# Minibinder variants against a gammaproteobacterial thioesterase domain-containing protein

The target was a thioesterase domain-containing protein from Gammaproteobacteria, possibly represented here by a single domain.

Target sequence: MLAETDLKALKDPTLFSFWSSVSVRFSDLDPNSHVNNAVTLNYIETARLGIRSAVLNELDDETKNLSWVVVAQSIAYFQPISYPSEVKIGCFESGLGRTSFQLAYGVFVNSVCHASATSRSVCIDANTGRPVVLPDVFRSKLKEFHRVLT

Starting minibinder sequence: SLLKKIQEFTSLANKLLNFGAQYLSIDLENITFSVEFKNISKEGKKLLEEARKAKAELESEGFTEEERKEFFS

All structures and binding effects described here were computed, and none was measured.

## 1. A21F

The A21F variant came out behind the starting design in the prediction. In the original binder, A21 lay in the loop before the first strand and made a backbone hydrogen bond to target N37. With phenylalanine there, the binder could not be placed reliably on the target, so no new contacts could be assigned. The loop may have lacked room for an aromatic ring. The starting design remained the baseline.

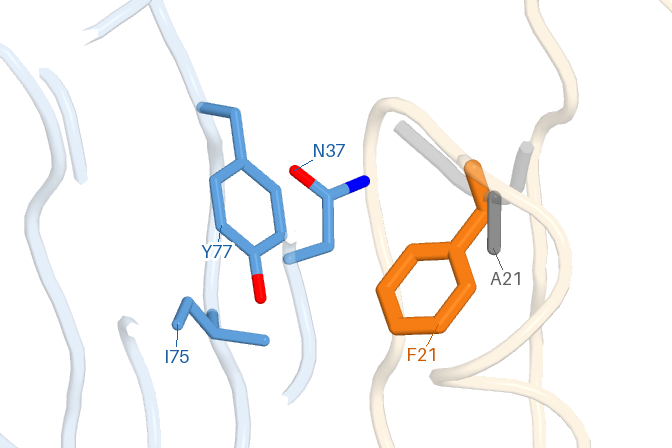
Close-up of A21F with target N37, I75 and Y77, showing the old side chain in gray, the new one in orange and the target residues in blue. In every panel, a dashed line is a polar contact in that particular model; the description keeps to bonds found in a majority of the models.

## 2. L17M

Predicted affinity was essentially unchanged by L17M. From the binder's first helix, L17 nestled against target N37, A38, L41, I75 and Y77, a largely nonpolar patch. Methionine reached all of these except L41. Elsewhere, binder Y23 lost contact with target E4, and binder E36 no longer lay near that similarly charged residue. A flexible hydrophobic side chain appeared to be an adequate stand-in for leucine, but the substitution was not kept.

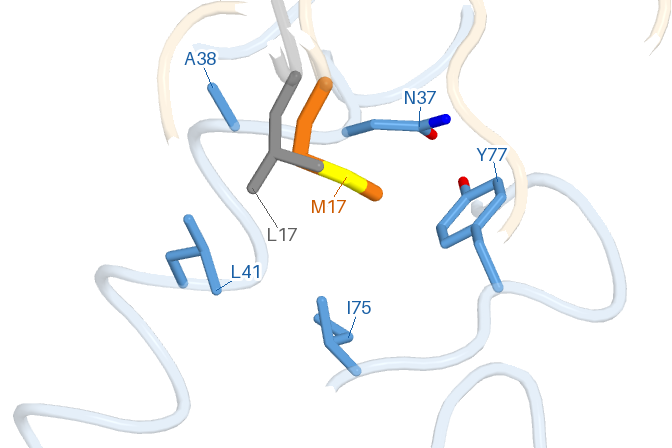
Close-up of L17M with target N37, A38, L41, I75 and Y77.

## 3. S73A

The S73A variant ranked level with the baseline. S73, the binder's last residue, had formed backbone-to-backbone hydrogen bonds with target R98 and T99, along with further hydrogen bonds to both. Alanine retained only a backbone hydrogen bond to T99. The serine's bonds to this target loop therefore seemed to contribute little overall, perhaps because water can readily replace the partners of a chain end. Serine stayed in place.

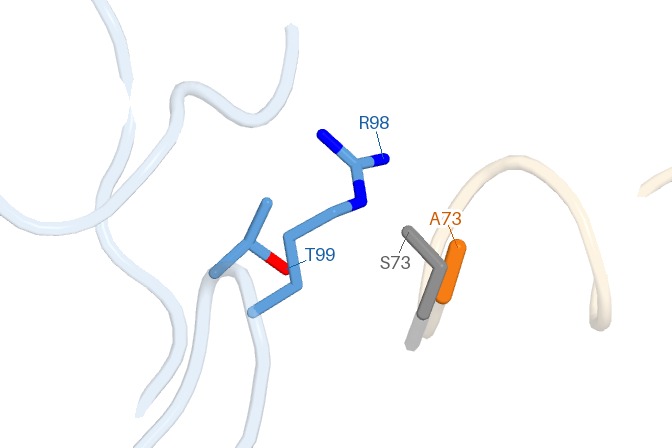
Close-up of S73A with target R98 and T99.

## 4. F71W

With F71W, predicted affinity rose. The phenylalanine, in the binder's third helix, had rested only against target P131. Tryptophan kept that contact, extended across target V69, V71, V122 and I124, and made a backbone hydrogen bond to target T99. Binder N14 also gained a hydrogen bond to target Q73, and binder E67 a salt bridge with target R130.

The larger indole ring probably helped by covering hydrophobic strand surface that the phenyl ring had not reached. This variant became the baseline.

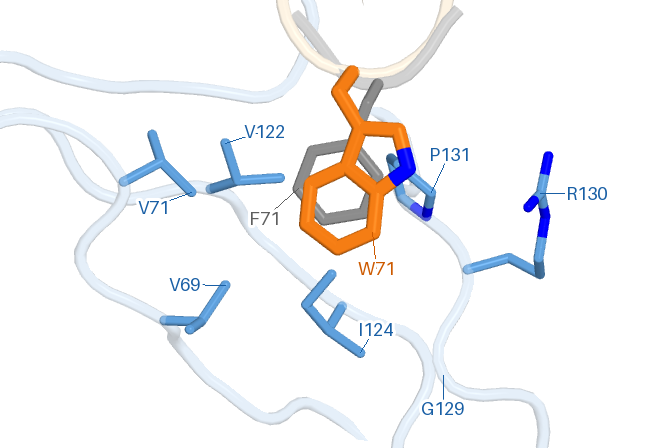
Close-up of F71W with target V69, V71, V122, I124, G129, R130 and P131.

## 5. Y23I

The Y23I variant was predicted to bind worse than the baseline. Y23 projected from the binder's first strand onto target E4, L7 and A76. Isoleucine still met E4 and A76 but fell short of L7, a residue in a target helix. The likely cost was that the shorter side chain gave up contact and offered nothing in exchange, having no polar group to engage the nearby glutamate. Tyrosine was retained.

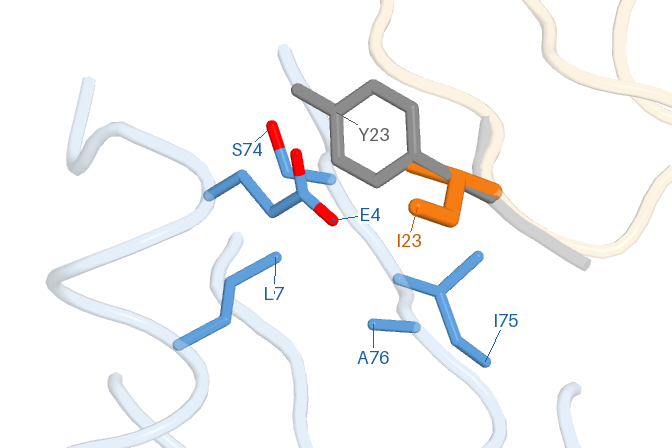
Close-up of Y23I with target E4, L7, S74, I75 and A76.

## 6. L17K

Predicted affinity fell sharply with L17K. Lysine touched target A38 and L41 but lost the leucine's contacts with N37, I75 and Y77. The disturbance spread through the binder: N14 left target L41, E67 lost its salt bridge with target R130, and W71 lost its backbone hydrogen bond to target T99.

Since the similarly long and flexible methionine had been tolerated, charge was the probable cause. Burying an ammonium group against nonpolar residues strips away its water without supplying a partner. The substitution was discarded.

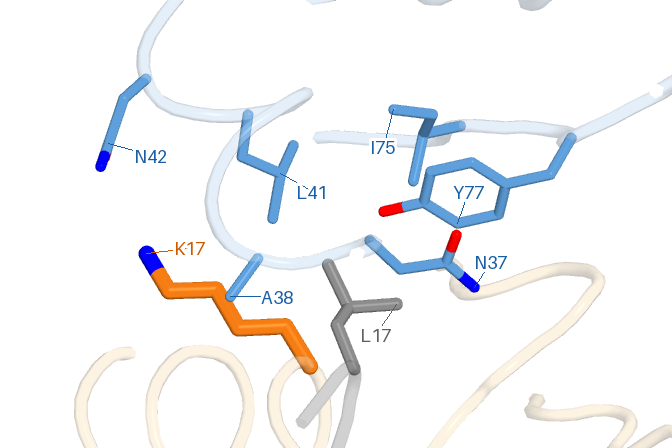
Close-up of L17K with target N37, A38, L41, N42, I75 and Y77.

## 7. R52Q

R52Q made no appreciable difference to the prediction. The position lay in the binder's second helix, where neither arginine nor glutamine made a persistent contact with the target. Removing a positive charge away from the interface apparently mattered little, and the baseline stood.

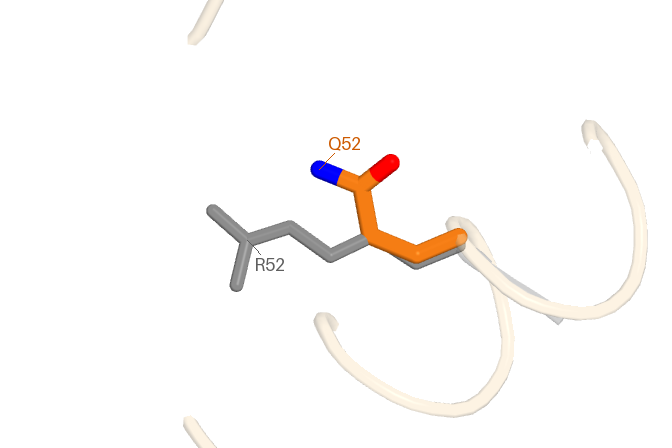
Close-up of R52Q, with no target residue near enough to be drawn.

## 8. S73D

The S73D substitution was expected to enhance affinity. Aspartate preserved the backbone-to-backbone hydrogen bond with target R98 but lost the serine's additional hydrogen bond to that residue. Nearby, binder K69 and E70 gained backbone hydrogen bonds to target R98 and T99, respectively, while binder L3 came into contact with target I124. Against these gains, the salt bridges from binder E29 to target R120 and from binder E67 to target R130 disappeared, as did the bond from binder W71 to target T99.

This mixed exchange did not fully explain the result. Extra negative charge beside the target arginine was a plausible benefit, one that neither serine nor alanine could offer, although the aspartate formed no salt bridge in this model. S73D joined F71W in the baseline.

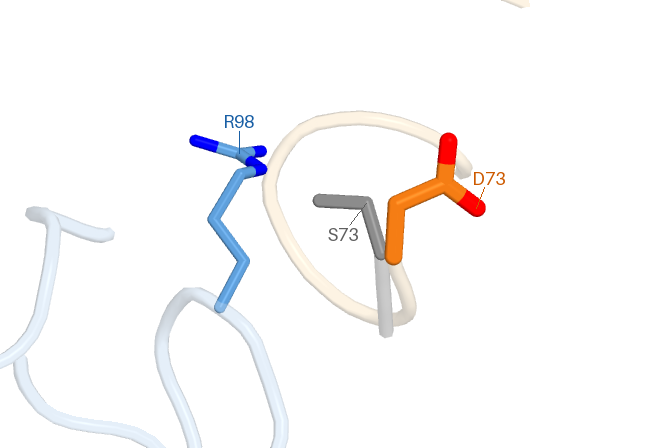
Close-up of S73D with target R98.

## 9. N18R

The N18R variant neither gained nor lost ground in the prediction. N18, in the binder's first helix, only grazed target N36 and A38. Arginine lay more fully against A38 but formed no salt bridge. A little more contact at the rim of the interface seemed to be worth little, and asparagine was kept.

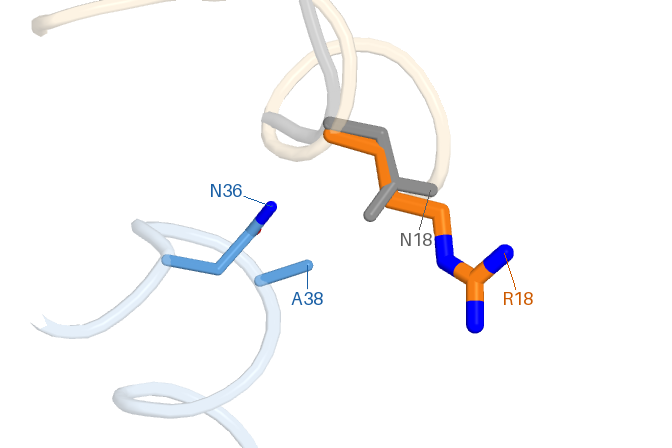
Close-up of N18R with target N36 and A38.

## 10. E70D

Shortening the side chain through E70D was expected to reduce affinity. E70, in the binder's third helix, made a salt bridge with target R130, leaned on P131 and formed a backbone hydrogen bond to T99. Aspartate maintained all of these and added a salt bridge with target R98, while binder L3 lost contact with target I124.

The contacts gave no clear account of the decline. Aspartate's lower helix propensity or shorter reach may have played a part. An added salt bridge was no guarantee of a better prediction, and E70 remained.

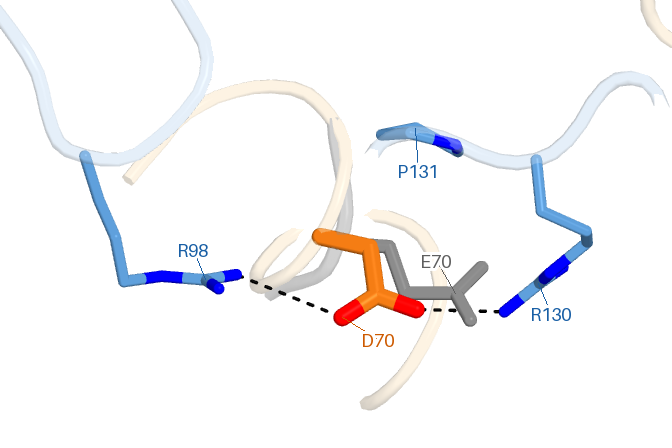
Close-up of E70D with target R98, R130 and P131.

## 11. A21H

The A21H variant ranked far worse than the baseline. Histidine kept the loop's backbone hydrogen bond to target N37, and binder I26 gained contact with target Q73. The binder's first helix, however, lost part of its hold: N14 separated from target L41, and L17 from target N37 and I75.

Taken with A21F, this suggested that a bulky ring, whether polar or nonpolar, fitted poorly in the loop. Here it may have pushed the adjoining helix out of position. Alanine was retained.

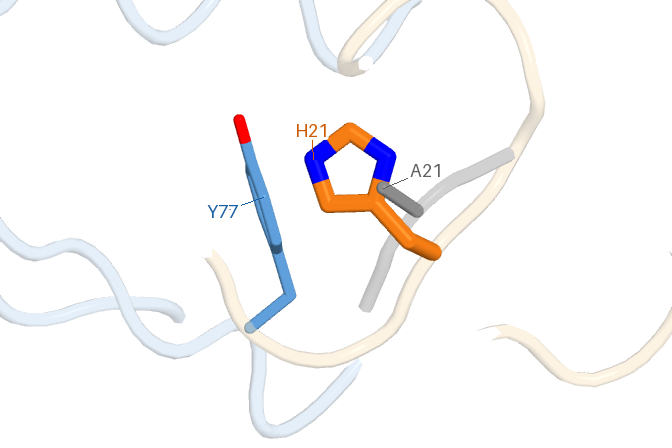
Close-up of A21H with target Y77.

## 12. N18S

Predicted affinity held steady with N18S. Like the asparagine it replaced, serine only brushed target N36 and A38. Small, medium and long polar side chains had now performed alike at binder position 18, implying that the target asked little of it. The baseline did not change.

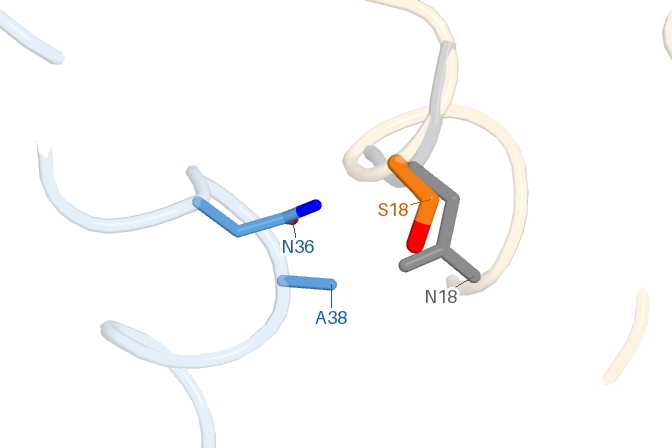
Close-up of N18S with target N36 and A38.

## 13. I26Y

The I26Y variant came out far ahead in the prediction. Isoleucine, in the binder's first strand, had contributed a backbone-to-backbone hydrogen bond with target Q73. Tyrosine preserved this pairing, laid its side chain against target V71, A72 and Q73, and added another hydrogen bond to Q73. Next door, binder D27 came into contact with target A72, although binder L3 lost its contact with target I124.

The gain probably arose because a position that had worked through its backbone now used its side chain as well. Tyrosine, with a broad ring and a polar hydroxyl, suits a surface that mixes nonpolar and amide groups. I26Y was carried into the baseline alongside F71W and S73D.

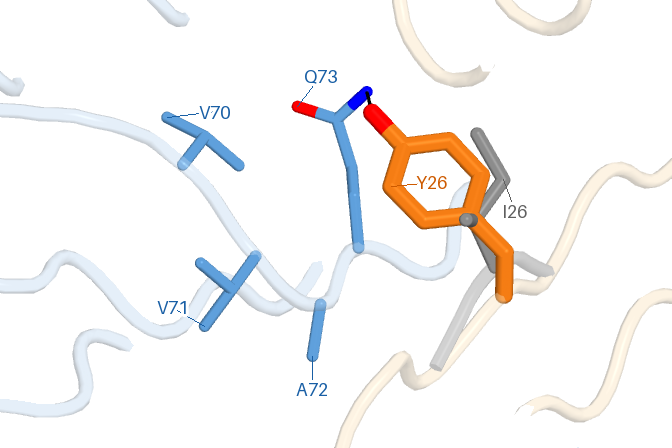
Close-up of I26Y with target V70, V71, A72 and Q73.

## 14. D27E

The D27E variant was predicted to bind about as well as the baseline. Both acidic residues lay against target A72 from the binder's first strand. With glutamate, binder Y26 and F72 lost their contacts with target V71, yet these losses did not register in the outcome. The longer side chain found no new partner and was not adopted.

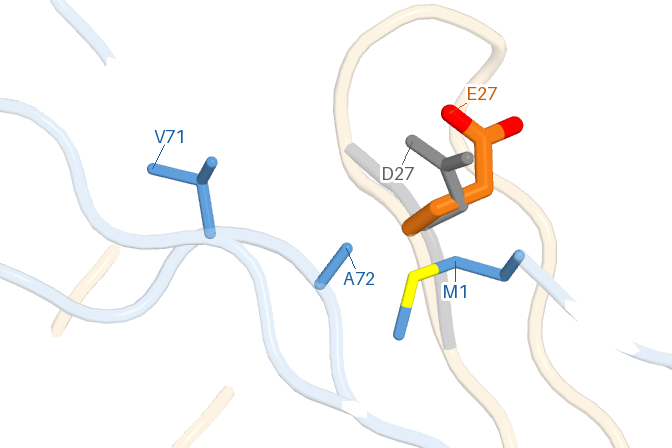
Close-up of D27E with target M1, V71 and A72.

## 15. Y23R

Y23R left the ranking much as it was. Arginine preserved the tyrosine's contacts with target E4 and A76 and lost the one with L7. It also formed a salt bridge with E4, while approaching the positively charged target K8.

Isoleucine had likewise lost L7 but had ranked worse. The comparison suggested that the salt bridge compensated for the missing contact, with repulsion from K8 perhaps limiting the benefit. Tyrosine stayed in the baseline.

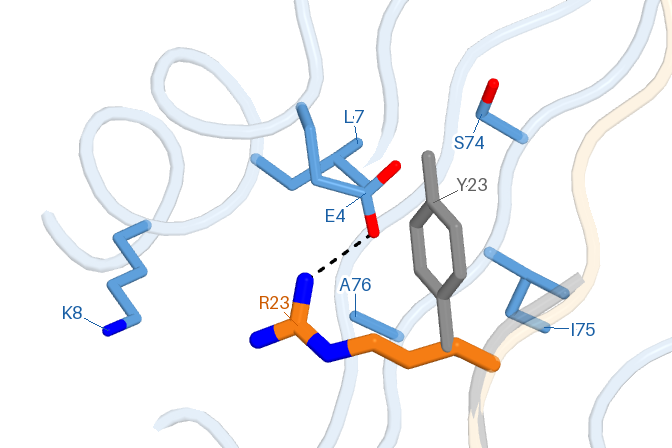
Close-up of Y23R with target E4, L7, K8, S74, I75 and A76.

## 16. E29D

The prediction was largely indifferent to E29D. In this baseline, E29, in the loop after the binder's first strand, once again formed a salt bridge with target R120. The shorter aspartate made no lasting contact with the target. The ion pair thus appeared dispensable, consistent with its absence when S73D had improved the ranking. The substitution was not kept.

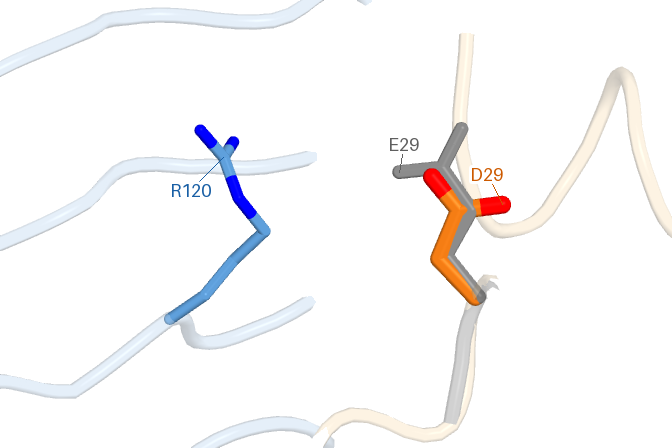
Close-up of E29D with target R120.

## The resulting design

The best design overall was I26Y/F71W/S73D. It ranked far better than the starting minibinder, and its interface was modelled with confidence. In this model, binder D73 lay against target R98 and formed a salt bridge with it, supporting the electrostatic reading of that substitution.

Final sequence: SLLKKIQEFTSLANKLLNFGAQYLSYDLENITFSVEFKNISKEGKKLLEEARKAKAELESEGFTEEERKEWFD

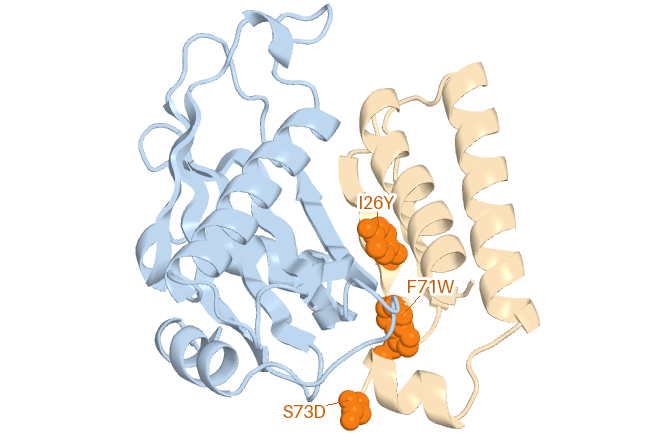
The whole final complex, with the target in pale blue, the binder in pale orange and the side chains that differ from the start as orange spheres.

## What the target wanted from a binder

The modelled interface was built around an antiparallel strand pairing, in which binder Q22, L24, Y26 and L28 made backbone hydrogen bonds with target Y77, I75, Q73 and V71. Along this strand, the predictions strongly favored tyrosine at position 26, covering target V71 through Q73. At binder position 23, they accepted tyrosine reaching target L7 or arginine pairing with target E4, but disfavored isoleucine, which did neither.

Hydrophobic contacts flanked the strand. The predictions favored leucine or methionine at binder position 17, against target A38, I75 and Y77, and tryptophan at position 71, over target V71, V122, I124 and P131. Near target R98 and R130, they favored acidic residues, specifically aspartate at binder position 73 and glutamate over aspartate at position 70.

The changes most clearly to be avoided were a positive charge at binder position 17 and a bulky ring in place of A21. Binder positions 18, 27, 29 and 52 tolerated the substitutions tried. Overall, the predictions rewarded fuller aromatic coverage of the target's strands more consistently than they rewarded individual salt bridges.